# Mutating a minibinder against a RelE/ParE family toxin

The target is a type II toxin-antitoxin system RelE/ParE family toxin from Limosilactobacillus ingluviei.

Target sequence: MEVNYYHDQHGKSEIGEFIDRLAHSSQKQDVAVLKKLAYQIELLKGLGTNLGMPQAKFLKGYRHKLWELRPLPERVFYTTWDGKAFLLVSHYTKKQNKTDPRQIERALNLIDDWERRHRNG

Starting binder sequence: QMSEEEEVELLERSQESIAEYSGASEEEVLAVLRRIERKFGAELMREQREADEEEMRAYIEEEEEQ

A model of the two together, with the target as the first chain:
């Protein structure tokens, strides 16, 4: 399956900017995160919704199907889009073991925005 | 550059780990891992295999403490 990035109405993509920052960083932790994320994106393309721990986790109970990729210490939220692709929407650095509900709601709101803007093609 | 034997062991360990916790068949996982190795090289895949093992160990320990 394909993997695409959320972008807002102005074409700005949080995920695109994140990857760009990592790719231009010389810090070892950023290089490691980029490698993890690239690896996990390729696994996601090949395994789809079958991809699980430790690379991905399904977050049940929300108004959209929601998963997280785990390029630790970062999290990258993603959903399915158009039945044919995955959409990476947002990321955050997890500081605690519990998922921050504010970050989940933010990801859900981005998916709402994406669907609103792409519903009619 | 890794030896042929080291590459086979790496693929087998990676396939085993991913298939245990995914819904995919072992054959599907192996096919994906061969593609990743061709794209990124065996050294990146080794690094990610080690990271996955460490993270999975930590996750299991958290569940055992509950």
């Amino acid at each position: 399956m394909e993997v695409n990035y959320y972008h807002d109405q102005h074409g700005k993509s949080e995920i695109g900017e994140f990857i760009d920052r990592l790719a231009h960083s010389s810090q070892k932790q950023d290089v490691a995160v980029l490698k993890k994320l690239a690896y996990q994106i390729e696994l996601l393309k090949g395994l789809g919704t079958n991809l699980g721990m430790p690379q991905a986790k399904f977050l049940k109970g929300y108004r959209h199907k929601l998963w997280e990729l785990r390029p630790l210490p970062e999290r990258v939220f993603y959903t399915t889009w158009d039945g044919k692709a995955f959409l990476l929407v947002s990321h955050y650095t997890k500081k605690q073991n519990k998922t921050d509900p504010r970050q989940i709601e933010r990801a859900l709101n981005l998916i709402d925005d994406w669907e609103r803007r792409h519903r009619n093609g | 550059q890794m030896s042929e034997e080291e590459e086979v062991e790496l693929l087998e360990r990676s396939q085993e780990s991913i298939a245990e916790y995914s819904g995919a068949s072992e054959e599907e996982v192996l096919a994906v891992l061969r593609r990743i190795e061709r794209k990124f090289g065996a050294e990146l895949m080794r690094e990610q295999r080690e990271a996955d093992e460490e993270e999975m160990r930590a996750y299991i320990e958290e569940e055992e403490e509950q």

All structures and binding outcomes here are computed predictions, not laboratory measurements.

## Step 1: I36V

What does I36V do to predicted binding?

Prediction: It strengthens binding.

In the binder's second helix, Ile36 packs against the target's Tyr39, Glu42 and Leu43. Valine, one carbon smaller, keeps only Tyr39. Meanwhile, binder Gln48 gains a hydrogen bond and Asp52 a salt bridge, both to target Lys36, so the benefit may be indirect. This variant becomes the parent sequence.

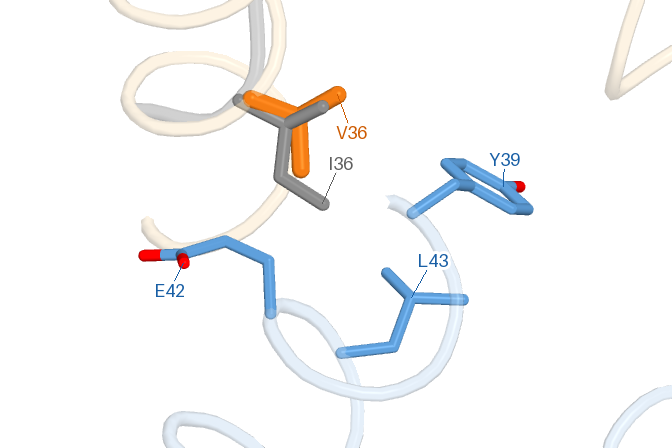
I36V beside target Tyr39, Glu42 and Leu43, with the old side chain gray, the new one orange and target residues blue. Here and below, any dashes link polar atoms that lie close in one sampled model; the discussion ignores those that don't recur across predictions.

## Step 2: E28R+L33R

Is it correct to say that E28R+L33R outperforms the parent sequence?

Prediction: No, it falls far short.

Binder Glu28 and Leu33, both in helix 2, only graze target Leu47 and Leu43, respectively. The variant has no reliable modelled pose. Two positive charges may sit poorly beside these leucines, but neither mutation is tested alone.

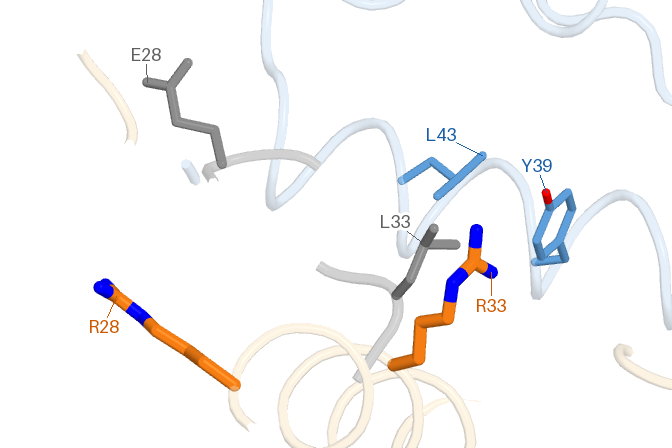
E28R+L33R, overlaid on the parent's pose, with target Tyr39 and Leu43.

## Step 3: A24S+F40P

Does A24S+F40P outperform the parent sequence at binding?

Prediction: No, it underperforms badly.

Binder Ala24, in a loop, brushes target Leu47 and Asn50, while Phe40 in helix 2 rests on target Ala38 and Glu42. No dependable complex emerges. Proline removes the aromatic ring and cannot donate a backbone hydrogen bond to the helix, making it the likelier suspect.

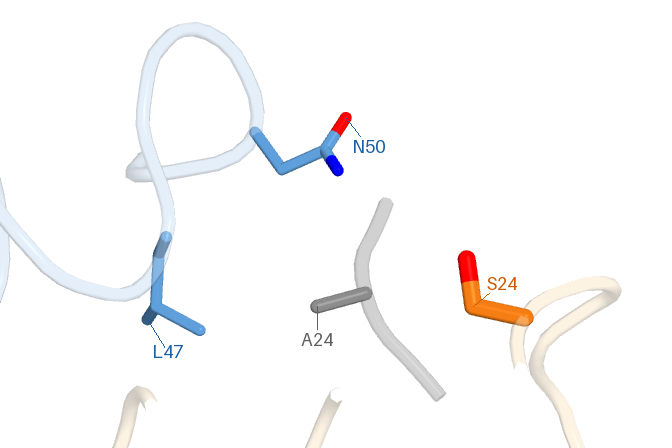
A24S, overlaid on the parent's pose, with target Leu47 and Asn50.

## Step 4: F40M+Y59S

How should F40M+Y59S rank against the parent sequence?

Prediction: Far below it.

The binder loses two rings: Phe40, against target Ala38 and Glu42, and Tyr59 in helix 3, against target Met53. Flexible methionine and small serine may fail to replace those broad surfaces, though the pose is too uncertain to tell.

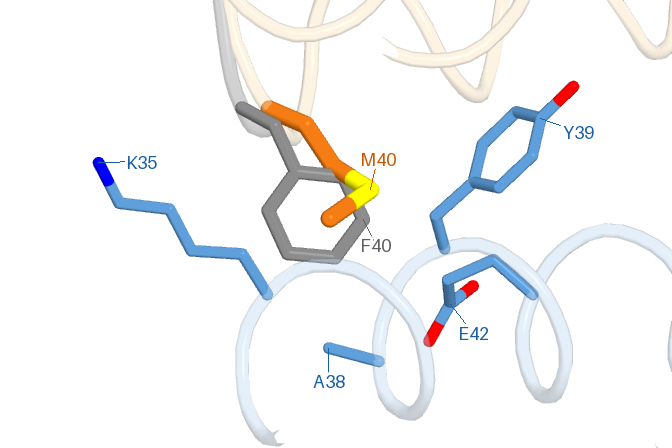
F40M with target Lys35, Ala38, Tyr39 and Glu42.

## Step 5: V29L+V32R

What is V29L+V32R likely to do to binding?

Prediction: Diminish it sharply.

In helix 2, binder Val29 touches target Leu47, and Val32 nestles against target Leu43, Gly46 and Leu47. The variant finds no convincing placement. A long, charged arginine plausibly fits poorly in this close, largely nonpolar site, although Leu29 may contribute.

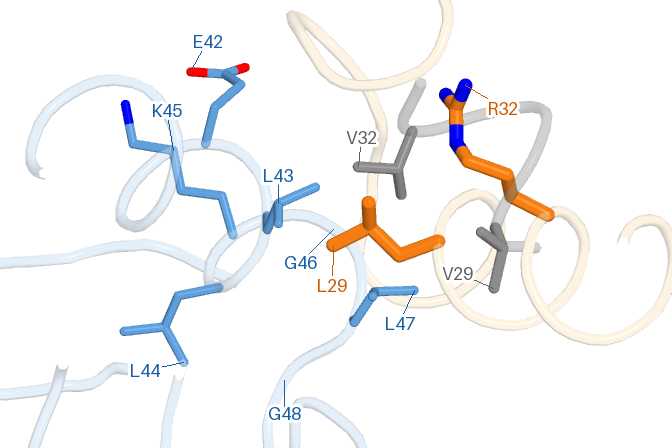
V29L+V32R, overlaid on the parent's pose, with the target stretch from Glu42 to Gly48.

## Step 6: V29L+L33Q

What does V29L+L33Q do to predicted binding?

Prediction: It weakens binding greatly.

Binder Val29 and Leu33 lie by target Leu47 and Leu43, and changing both leaves the pose unresolved. Leucine branches differently from valine, and glutamine adds polarity beside a nonpolar patch. Either could matter.

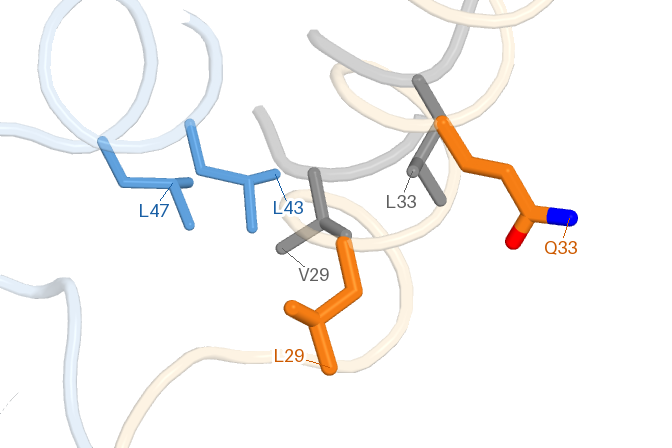
V29L+L33Q with target Leu43 and Leu47.

## Step 7: V36I+Q48M

Is it correct to say that V36I+Q48M outperforms the parent sequence?

Prediction: No, it underperforms.

Binder Ile36 recovers its contacts with target Glu42 and Leu43. In helix 3, Met48 keeps glutamine's packing on target Lys36 and Tyr39 and adds Lys35, but cannot retain the hydrogen bond to Lys36. Binder Asp52 and Arg35 lose their salt bridges to target Lys36 and Glu42, and binder Phe40 leaves target Ala38. The added packing apparently does not cover these losses.

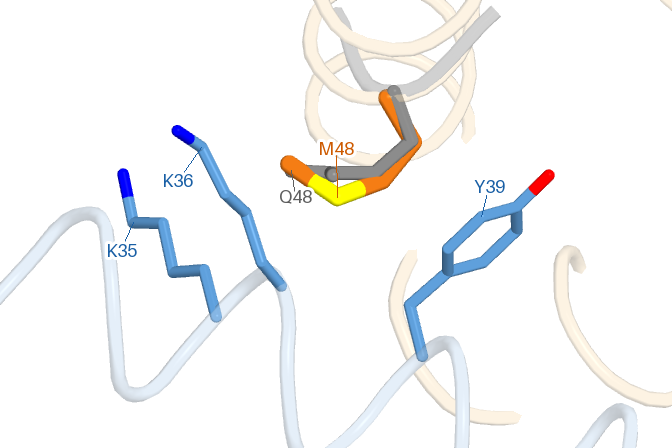
Q48M with target Lys35, Lys36 and Tyr39.

## Step 8: L33M+Q48V

Does L33M+Q48V outperform the parent sequence at binding?

Prediction: No, it does much worse.

Binder Leu33 skims target Leu43, while Gln48 lies against target Lys36 and Tyr39, hydrogen bonding to the lysine. Valine is shorter, nonpolar and less suited to helices, which might hurt. Without a trustworthy pose, the contacts cannot settle the cause.

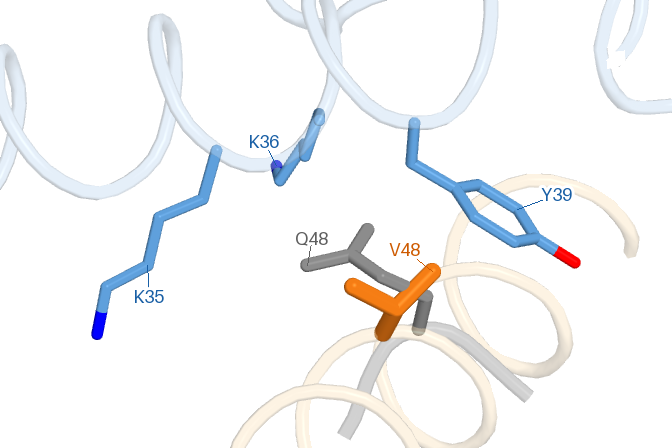
Q48V with target Lys35, Lys36 and Tyr39.

## Step 9: E28Q+L33M

How should E28Q+L33M rank against the parent sequence?

Prediction: Far below it.

These are mild changes to binder residues that scarcely reach target Leu47 and Leu43, yet no credible pose results. Every variant replacing Leu33 has fared badly. It may support the binder's own fold, although it never changes alone.

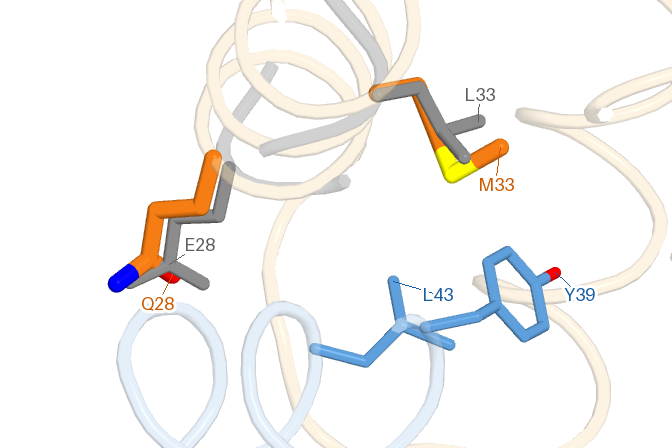
E28Q+L33M with target Tyr39 and Leu43.

## Step 10: A51H+D52T

What is A51H+D52T likely to do to binding?

Prediction: Reduce it substantially.

In helix 3, binder His51 presses on target Lys36, which alanine only brushed. Thr52 retains aspartate's contact with target Pro54 and hydrogen bond to Gln55, but loses the salt bridge to Lys36 and hydrogen bond to Tyr39. Binder Gln48 also loses its bond to Lys36. Crowding near that lysine is one possible cause.

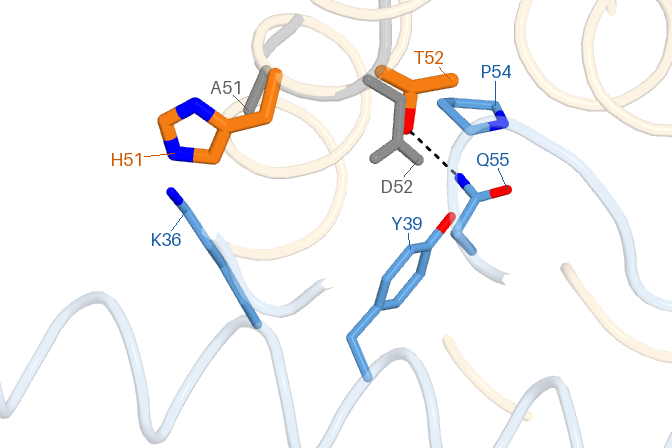
A51H+D52T with target Lys36, Tyr39, Pro54 and Gln55.

## Step 11: E28V+E55M

What does E28V+E55M do to predicted binding?

Prediction: It strengthens binding.

Binder Val28 stays peripheral, grazing target Gly46 as well as Leu47. In helix 3, Glu55 packs on target Leu72, whereas Met55 spans both Leu72 and Pro54, a nonpolar pair that should suit it. Binder Tyr21 and Ala24 gain packing on target Met53 and Asn50, respectively.

Binder Gln48 and Asp52 lose their polar links to target Lys36, so those appear dispensable. Both mutations carry forward.

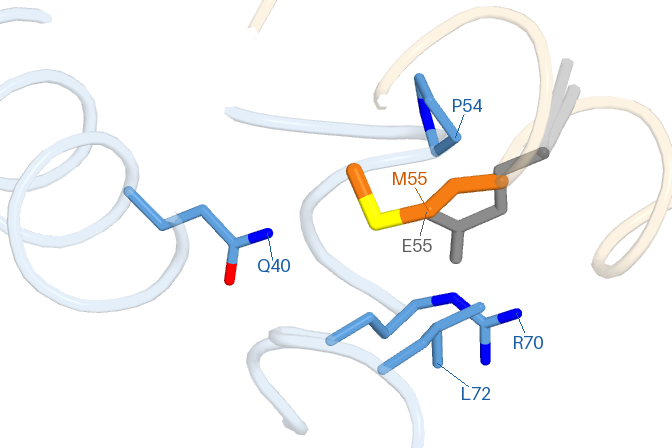
E55M with target Gln40, Pro54, Arg70 and Leu72.

## Step 12: V28E+Q48F

Is it correct to say that V28E+Q48F outperforms the parent sequence?

Prediction: No, it performs far worse.

Restoring binder Glu28 gives up the faint contact with target Gly46. Phe48 keeps glutamine's packing on target Tyr39 but trades Lys36 for Lys35. Binder Glu54 gains a salt bridge to target Lys36, while Asp52 shifts its packing from target Gln55 to Tyr39. The ring may unsettle this region, but the reversion could also be costly.

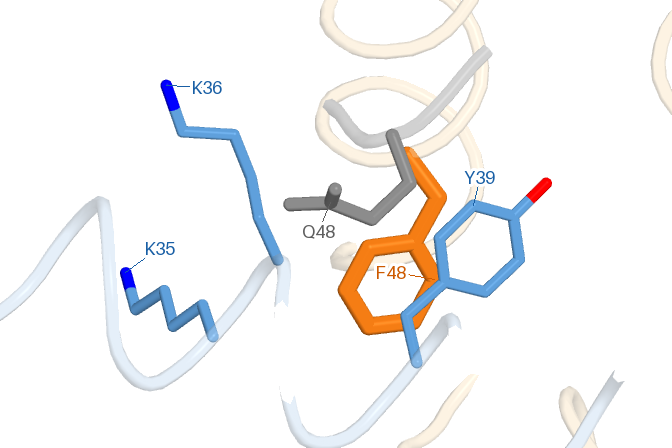
Q48F with target Lys35, Lys36 and Tyr39.

## Step 13: V29I+V32T

Does V29I+V32T outperform the parent sequence at binding?

Prediction: Yes, it outperforms it.

Binder Ile29, like the parent's valine, only grazes target Leu47. Thr32 keeps target Leu43 and Gly46 but loses Leu47. These contacts do not explain the gain. Both residues preserve valine's branching next to the backbone, unlike leucine and arginine in step 5, so shape may matter. Both join the parent sequence.

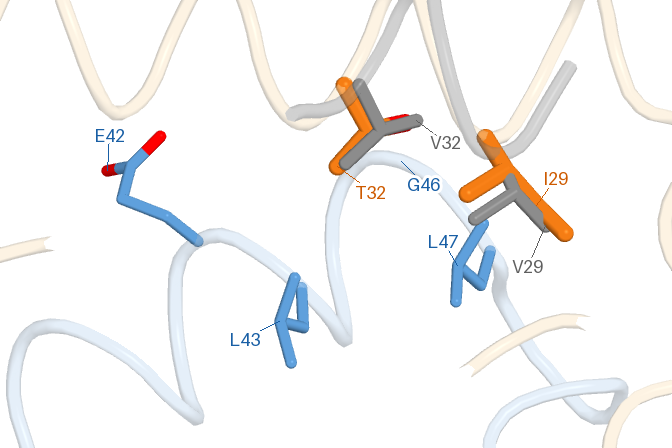
V29I+V32T with target Glu42, Leu43, Gly46 and Leu47.

## Step 14: A51Y+M55I

How should A51Y+M55I rank against the parent sequence?

Prediction: Far below it.

Binder Tyr51 reaches well beyond alanine, packing on target Lys36 and Leu72 and hydrogen bonding to the backbone of Arg70 and Leu72. Ile55 keeps target Pro54 but swaps Leu72 for Arg70. Elsewhere, helix 2 gains some packing, but binder Ile18 leaves target Leu43, and binder Glu47 loses its salt bridge to target Lys35. Local gains may come at the expense of overall fit.

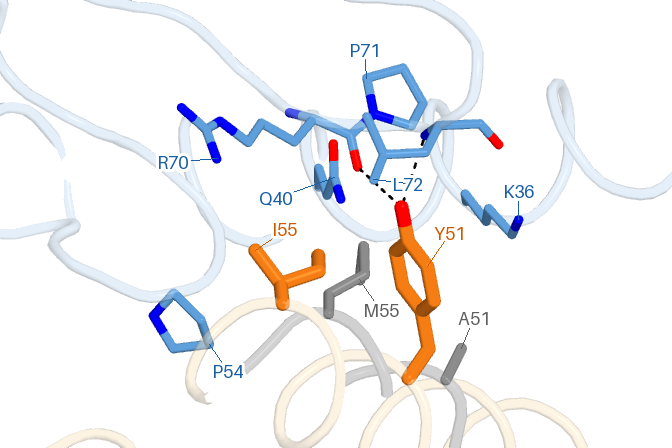
A51Y+M55I with target Lys36, Gln40, Pro54, Arg70, Pro71 and Leu72.

## Step 15: E63L

What is E63L likely to do to binding?

Prediction: Diminish it.

Near the end of helix 3, binder Glu63 forms a salt bridge with target Lys57, whereas leucine makes no lasting contact. Binder Glu47 and Glu62 also lose their bridges to target Lys35 and Arg70, and new hydrogen bonds from binder Gln48 and Arg49 do not compensate. This single mutation suggests that negative charge helps here.

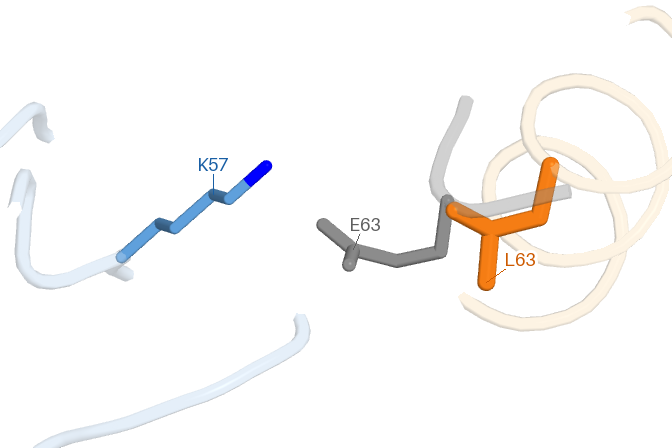
E63L with target Lys57.

## Step 16: V36I+D52L

What does V36I+D52L do to predicted binding?

Prediction: It strengthens binding.

Binder Ile36 again reaches target Glu42 and Leu43 as well as Tyr39. Leu52 gives up aspartate's hydrogen bonds to target Tyr39 and Gln55 and packs only on Pro54, whose nonpolar ring may suit it. The binder's loop also shifts: Ser22 bonds to the backbone of target Gly52 instead of Asn50, Gly23 bonds to the Asn50 backbone, and Ala24 moves onto target Leu47.

Since valine beat isoleucine in step 1, the preference at position 36 may depend on its surroundings, or Leu52 may supply the gain. Both mutations are kept.

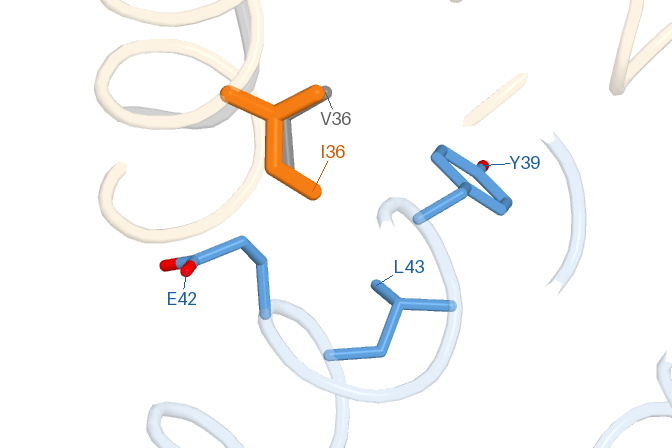
V36I with target Tyr39, Glu42 and Leu43.

## What the predictions favor

The best design comes from step 16 and is predicted to bind far better than the start, with a confidently modelled interface. It carries E28V+V29I+V32T+D52L+E55M, with position 36 back at isoleucine.

Final binder sequence: QMSEEEEVELLERSQESIAEYSGASEEVILATLRRIERKFGAELMREQREALEEMMRAYIEEEEEQ

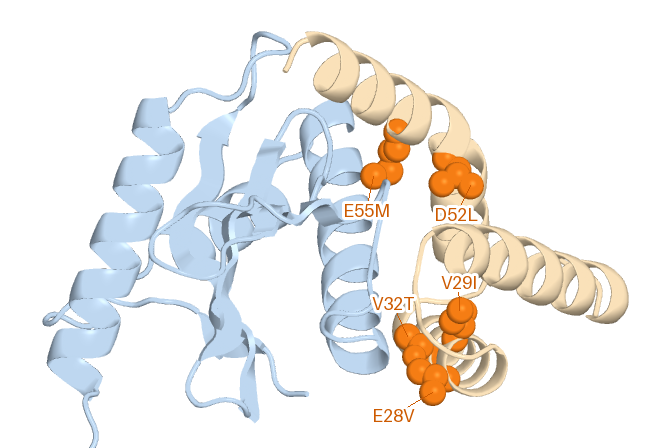
The final complex, with the target pale blue, the binder pale orange and side chains that differ from the start as orange spheres.

Along the target's helix, the predictions favor mostly nonpolar side chains of modest size. Binder Ile18, Ala24, Ile29, Thr32, Leu33 and Ile36 together cover target Tyr39, Leu43, Gly46 and Leu47. Binder Phe40 adds a ring against target Ala38 and Glu42, while Leu44 and Gln48 flank target Tyr39. The neighboring target loop takes backbone hydrogen bonds from binder Ser22 and Gly23.

A second patch, target Met53, Pro54 and Leu72, appears to suit the hydrophobic and aromatic binder residues Tyr21, Leu52, Met55, Met56 and Tyr59. Around these patches, complementary charges are favored: binder Arg35 and Lys39 with target Glu42, binder Glu47 with target Lys35, binder Glu62 with target Arg70, Arg75 and Lys94, and binder Glu63 with target Lys57.

The predictions disfavor replacing binder Leu33, Phe40 or Gln48, putting leucine at 29 or arginine at 32, enlarging Ala51, and exchanging Glu63 for leucine. Only the last is tested alone, so the others remain cautions drawn from paired mutations.